Side-chain replacements in a nanobody against a helix-turn-helix protein

The target is a DNA-binding protein from metagenomes that contains a helix-turn-helix domain.

Target sequence: MTDEVKITRQRGGNHHPLSVRLFILEHLESVGEDYIASMHRAFKDALDRVALEKGRRRRYHKPRYHSFEVKVNMLAREGLVEFTGREEESDRHQFDNWPVKPLRRYYRLK

Starting nanobody, numbered sequentially along the chain: QVQLVESGGGLVQAGGSLRLSCAASGSFLGVISIGWYRQAPGKQRELVAAIYYNGNIRYADSVKGRFTLSRDNAKNTVYLQMNSLKPEDTAVYYCNVRYSREYWGQGTQVTVSS

Backbone model:
Amino acid sequence: MTDEVKITRQRGGNHHPLSVRLFILEHLESVGEDYIASMHRAFKDALDRVALEKGRRRRYHKPRYHSFEVKVNMLAREGLVEFTGREEESDRHQFDNWPVKPLRRYYRLK
Amino acid sequence: QVQLVESGGGLVQAGGSLRLSCAASGSFLGVISIGWYRQAPGKQRELVAAIYYNGNIRYADSVKGRFTLSRDNAKNTVYLQMNSLKPEDTAVYYCNVRYSREYWGQGTQVTVSS
């Protein structure tokens, strides 16, 4: 089942309830370090919680992984977050037959 | 646009208590973080206490066990209960709220006399 079938043509992030940039910074402050996919899942969950708390019938548009990743990379280029040097293999090989084992690259506030 | 108004500051003797309030013009539903920062003369602004979207609460080491952060979503207000106050707690205290952007209050002065 598709979660979102309609893209609004509204202007920019000023209508969005959560800043991706501020979320990444506050998330890393609250947990110390994390990898992009985990932060992305947390952001999407936070958006759904906001929609529920505000009584919205429609869920907010969620950024795709790549769009979220670009924000992390921008923060790194600005010197606000950094790759910690820590990498881990994902646990995903246990769930399907695809041979890809994506690496978890951890970031922290700089 | 959210406006934040701090209150509850004042002059108190060491060992005393104060309760700071931060009332928001908008709802606290959907906040990324809510917190208190302070700045003493000649020093940089520092975190005192914050509560995050995930329910985590952080306190500066210098205030742990003495200060308690709480919030009342129905009143759109966050509180900082400050007990066992020390002269080194003297500062301007600022409320900070983060949503789609960052908002700061104007600050409230806390002065702790020895």

All structures are predicted, and each effect reflects a model's rating of the interface rather than a measurement.

1. Ser33Arg replaces a serine in the binder's CDR1 that hydrogen-bonds to target Glu26 and rests against it. The variant ranks lower than the starting design, which is retained. The model cannot place the nanobody reliably, possibly because arginine is too long for this spot despite its complementary charge.

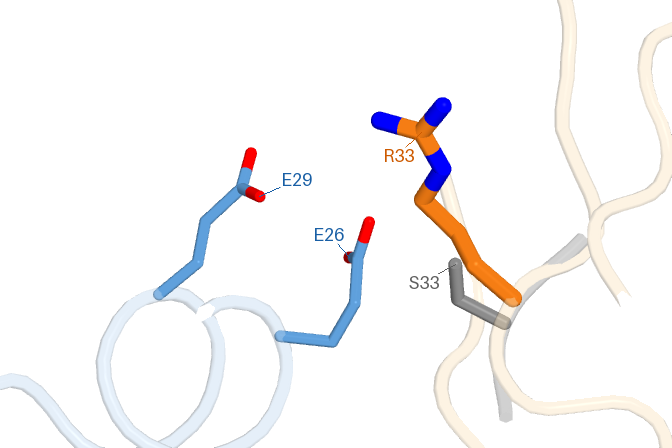
Ser33Arg near target Glu26 and Glu29, with the old side chain gray, the new one orange and target residues blue. The close-ups each come from a single predicted structure, whose polar contacts are dashed; some don't hold up in repeat predictions, and the text doesn't count them.

2. Ser100Asp changes a CDR3 serine that only grazes target His16, Pro17, Leu18, Ser19 and Leu22. Predicted binding is much stronger, and this becomes the best design so far. The nanobody shifts, Asp100 forms a backbone-to-backbone hydrogen bond with target Pro17, and binder Arg98 gains contact with target Leu22. A backbone bond does not require aspartate, so its charge or its influence on loop shape may be what helps.

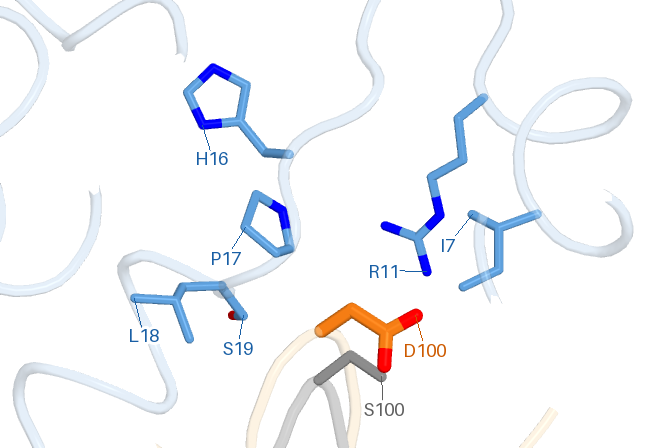
Ser100Asp near target Arg11, His16, Pro17, Leu18 and Ser19.

3. In CDR2, Tyr53Asp replaces a ring that lies against target Phe23 and His27 and hydrogen-bonds to the latter. The variant ranks far lower than the best design so far and is dropped. No dependable binding arrangement emerges. A short, charged side chain probably cannot cover these two target rings as tyrosine does.

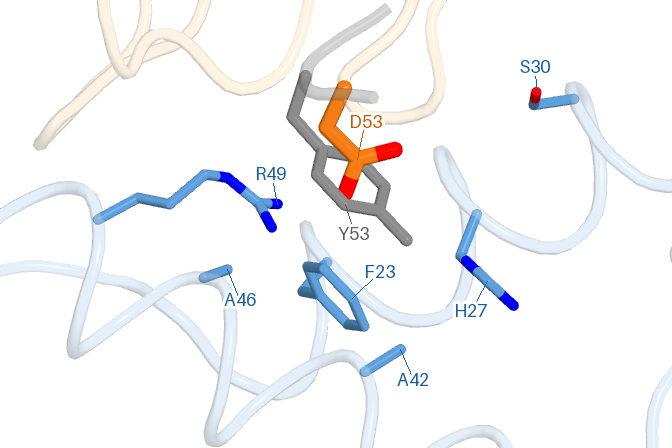
Tyr53Asp with target Phe23, His27 and Ser30.

4. Gly30Val and Asn54His come together: binder Gly30 is at this stage just brushing target Glu53, while Asn54 hydrogen-bonds to target Ser30. The pair is predicted to destabilize the complex greatly and is not kept. In a shifted pose, Val30 meets target Arg49, Val50 and Glu53, and binder Tyr99 gains contacts. However, His54 scarcely reaches Ser30, and binder Tyr53 loses its packing against target His27. These losses may outweigh the gains, though neither replacement can be blamed alone.

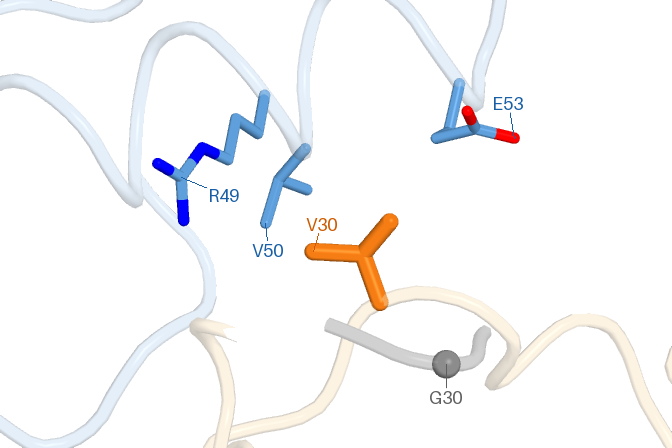
Gly30Val beside target Arg49, Val50 and Glu53.

5. Arg58Ser and Asp100Leu alter an arginine that leans on target Glu29 and bonds to its backbone, and the aspartate whose backbone pairs with target Pro17. The variant underperforms badly in silico, so both are discarded. The model finds no convincing complex. Losing either charged side chain could be responsible.

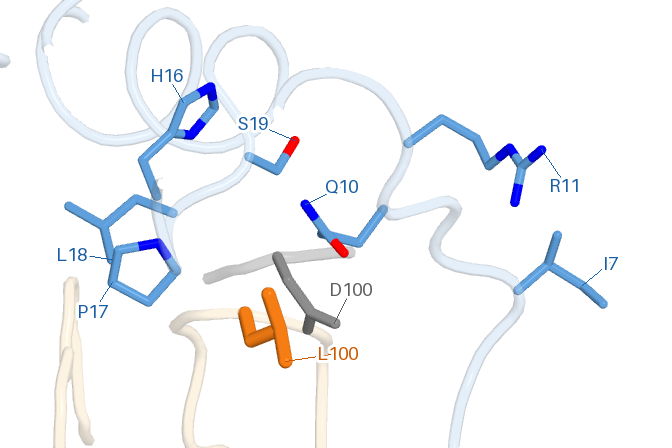
Asp100Leu near target Arg11, His16, Pro17 and Ser19.

6. Glu102Ala shortens a CDR3 residue in marginal contact with target Leu22. Predicted binding is essentially unchanged, and Glu102 stays. Alanine touches Leu22 just as lightly, suggesting that this side chain contributes little to the interface.

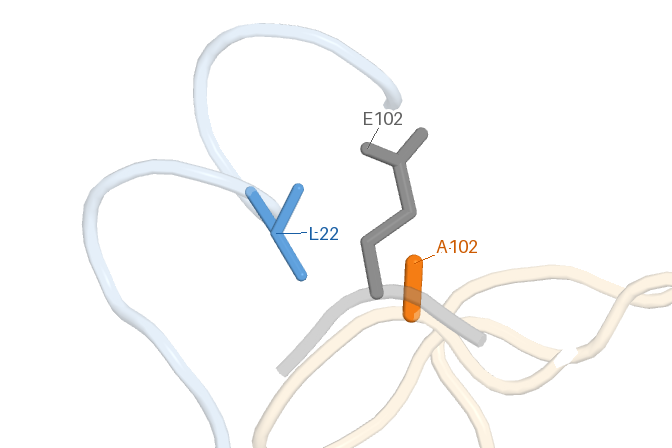
Glu102Ala beside target Leu22.

7. Asn54Thr and Arg58His replace the binder's hydrogen-bond partners for target Ser30 and the Glu29 backbone, respectively. This variant ranks far lower and is set aside. Thr54 still bonds to Ser30, and binder Asn56 gains a bond to it, but His58 hardly reaches Glu29. The shorter reach at position 58 is a plausible cause, although the two effects are not separated.

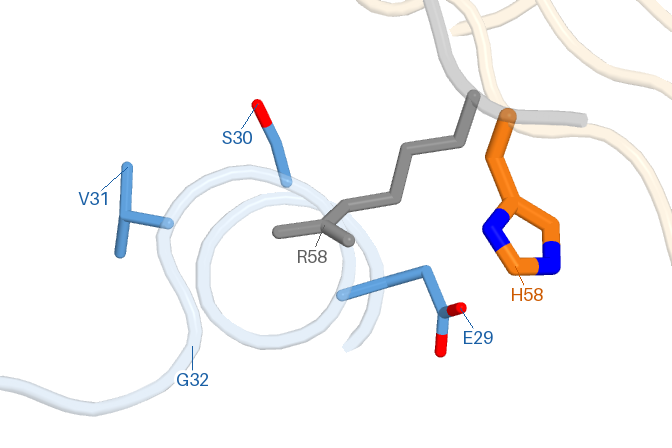
Arg58His near target Glu29, Ser30, Val31 and Gly32.

8. Tyr53Asn exchanges the ring lying on target Phe23 and His27 for an amide, while Asn56Gln lengthens a residue bonded to the backbone of target Ser30. Predicted binding is much weaker, and neither is adopted. The nanobody's placement becomes uncertain. As with Tyr53Asp, lost aromatic packing is a likely reason, but Gln56 may contribute.

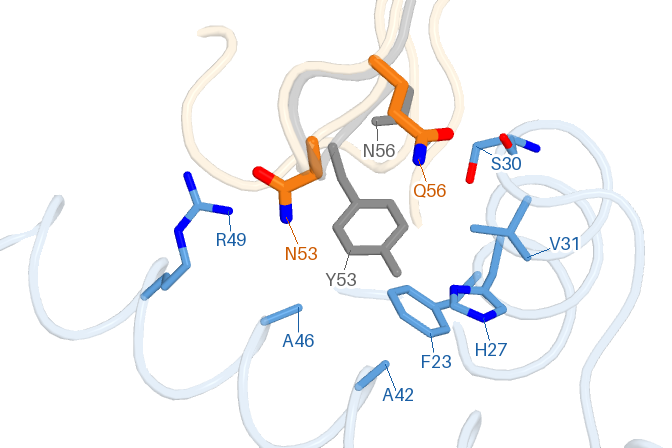
Tyr53Asn and Asn56Gln laid onto the earlier design's pose, near target Phe23, His27, Ser30 and Val31.

9. Arg58Lys puts a different positive side chain where arginine contacts target Glu29 and bonds to its backbone. The replacement is predicted to stabilize the complex and is carried forward. Lys58 preserves both interactions and adds a salt bridge with Glu29. Its flexible chain may bring the charge closer to the carboxylate.

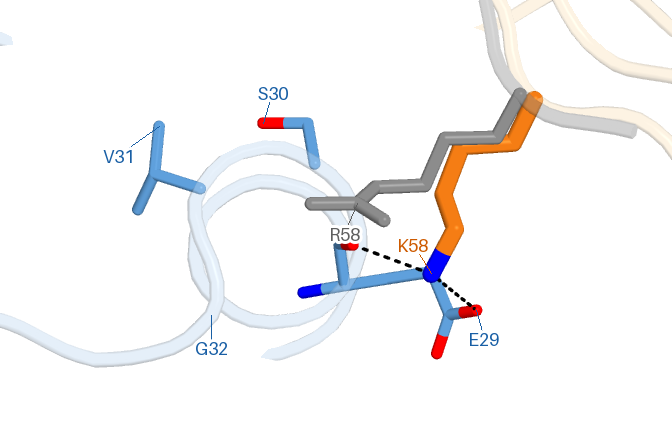
Arg58Lys near target Glu29, Ser30, Val31 and Gly32.

10. Tyr52Phe removes the hydroxyl from a CDR2 ring that spans target Glu26, Glu29 and Ser30. The variant ranks about level with the best design so far, which keeps Tyr52. Phenylalanine covers the same residues, so the ring appears to matter more than its hydroxyl.

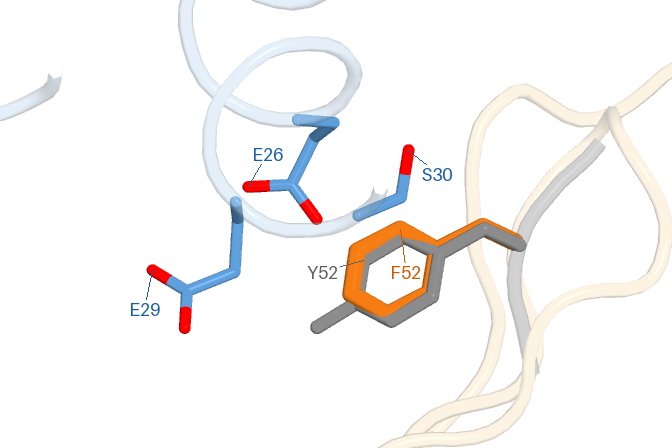
Tyr52Phe against target Glu26, Glu29 and Ser30.

11. Tyr52His puts a smaller, more polar ring in place of the same tyrosine, over target Glu26, Glu29 and Ser30. It underperforms in silico and is not kept. His52 trades packing against Glu26 for a hydrogen bond, while binder Asn56 and Lys58 lose their bonds to the target backbone. A six-membered ring may seat the rest of CDR2 better.

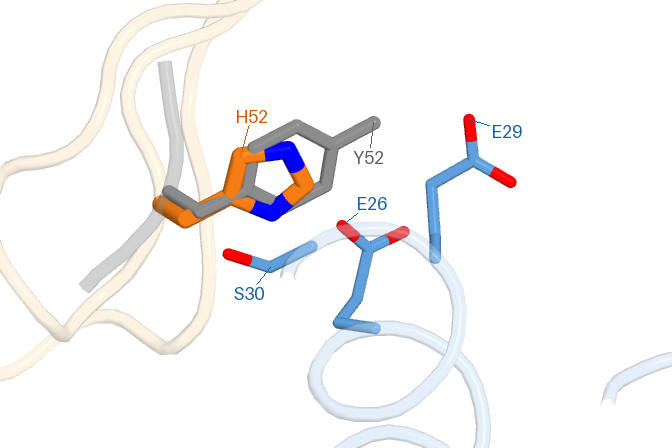
Tyr52His against target Glu26, Glu29 and Ser30.

12. Asp100His replaces the acidic CDR3 residue whose backbone bonds to target Pro17. Predicted binding is far weaker, so aspartate remains. His100 makes the same backbone bond, leaving the drop unexplained by contacts. The loss of negative charge is one possibility.

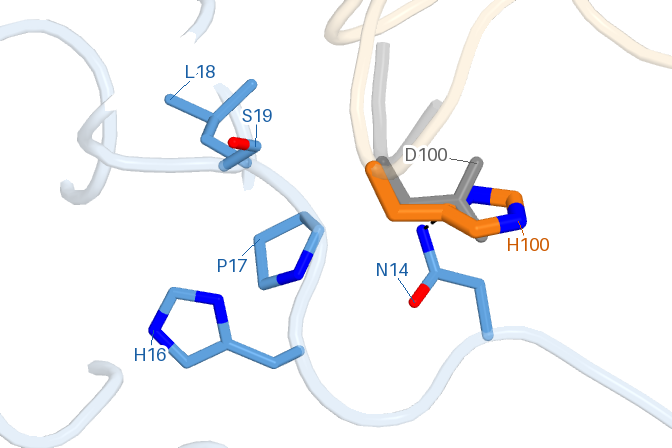
Asp100His near target Asn14, His16, Pro17, Leu18 and Ser19.

13. Asp100Ser restores the starting residue at the position paired with target Pro17. The variant ranks far lower, and Asp100 is again retained. Serine also keeps the backbone bond, although binder Lys58 no longer rests against target Glu29. That bond therefore seems insufficient to explain the advantage of aspartate, which may lie in longer-range electrostatics or loop conformation.

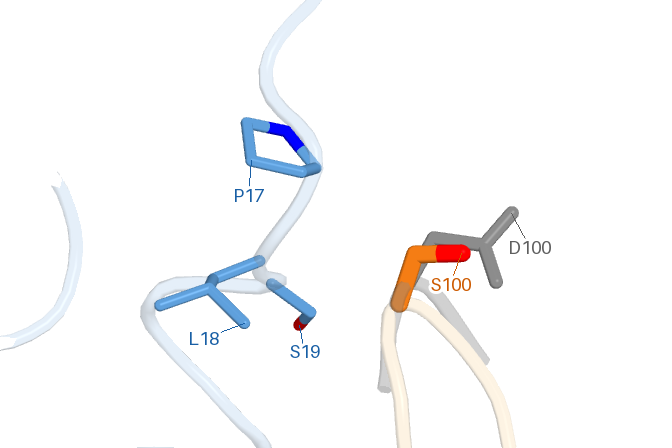
Asp100Ser beside target Pro17, Leu18 and Ser19.

14. Phe28Ile and Tyr99Met are made together. Phe28 in CDR1 has no consistent target contact, whereas Tyr99 in CDR3 touches target Leu18, hydrogen-bonds to target Lys54 and pairs its backbone with that of target Ser19. The variant outperforms the best design so far in silico, and both replacements are carried forward. Ile28 still lacks a steady contact, Met99 keeps only the backbone bond, and binder Asp100 now packs against target Pro17. CDR3 may settle more closely onto the target loop, but neither replacement can be credited alone.

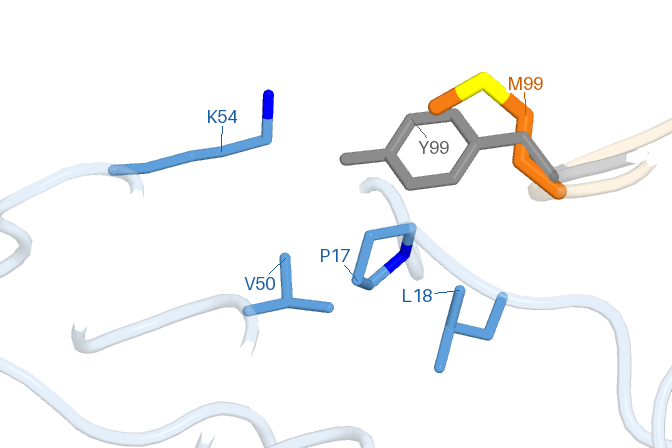
Tyr99Met with target Pro17, Leu18, Val50 and Lys54.

15. Ser33Leu substitutes a hydrophobic side chain for the serine that touches and hydrogen-bonds to target Glu26. It is predicted to destabilize the complex severely and is dropped. Leu33 contacts Glu26 without the hydrogen bond, while binder Asn56 gains a bond to target Ser30. Taken with Ser33Arg, this suggests that the carboxylate is best matched here by a small hydrogen-bond donor.

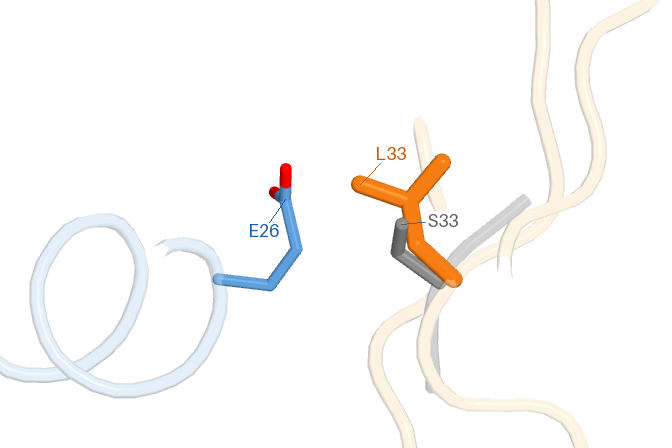
Ser33Leu beside target Glu26.

16. Ile32Lys changes the CDR1 residue nestled among target Leu18, Leu22, Phe23 and Glu26. Predicted binding is much weaker, and Ile32 stays. The model gives no trustworthy pose. Burying a charge in this largely hydrophobic patch probably costs more than any attraction to Glu26 returns.

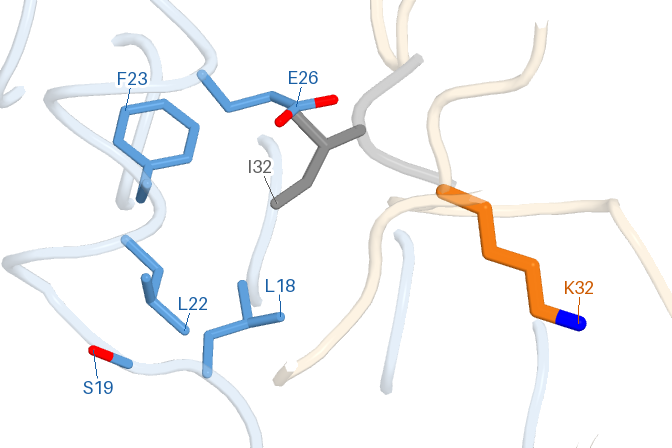
Ile32Lys among target Leu18, Ser19, Leu22, Phe23 and Glu26.

The best design overall is variant 14, which carries Phe28Ile, Arg58Lys, Tyr99Met and Ser100Asp. It ranks far higher than the starting nanobody, and its interface is predicted with confidence.

Final sequence: QVQLVESGGGLVQAGGSLRLSCAASGSILGVISIGWYRQAPGKQRELVAAIYYNGNIKYADSVKGRFTLSRDNAKNTVYLQMNSLKPEDTAVYYCNVRMDREYWGQGTQVTVSS

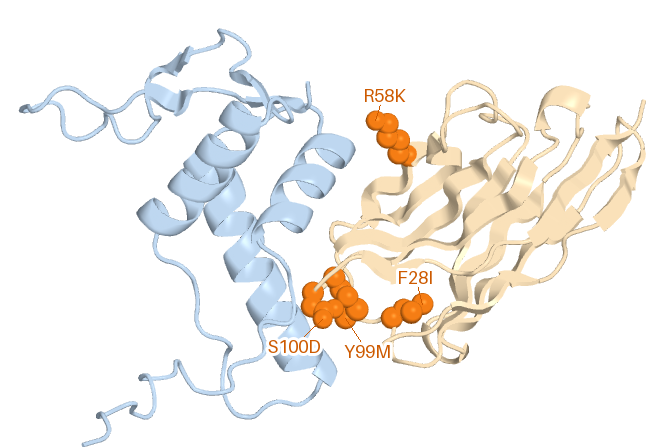
The whole final complex, with the target pale blue, the binder pale orange and side chains that differ from the start as orange spheres.

The predictions favor a binder that covers the target helix from Leu22 to Ser30 and pairs with the backbone of the preceding loop. In CDR1, that means hydrophobic Ile32 against target Leu18, Leu22 and Phe23, and small, polar Ser33 against target Glu26, which also forms a salt bridge with binder Arg98. Binder Leu29 and the Gly30 backbone engage target Glu53.

In CDR2, the predictions favor tyrosine or phenylalanine at 52, tyrosine at 53 against target Phe23 and His27, and hydrogen bonds to target Ser30 from Asn54 and Asn56, though neither asparagine is varied alone. Lysine is preferred to arginine at 58, but its contacts with target Glu29 are not among those seen in the final complex.

In CDR3, binder positions 99 and 100 pair with the backbones of target Ser19 and Pro17. Aspartate is strongly preferred at 100, for reasons the contacts do not settle, while position 102 tolerates alanine. The changes to avoid, by these predictions, are lysine at 32, bulky side chains at 33, histidine at 52, small polar residues at 53 and the loss of Asp100.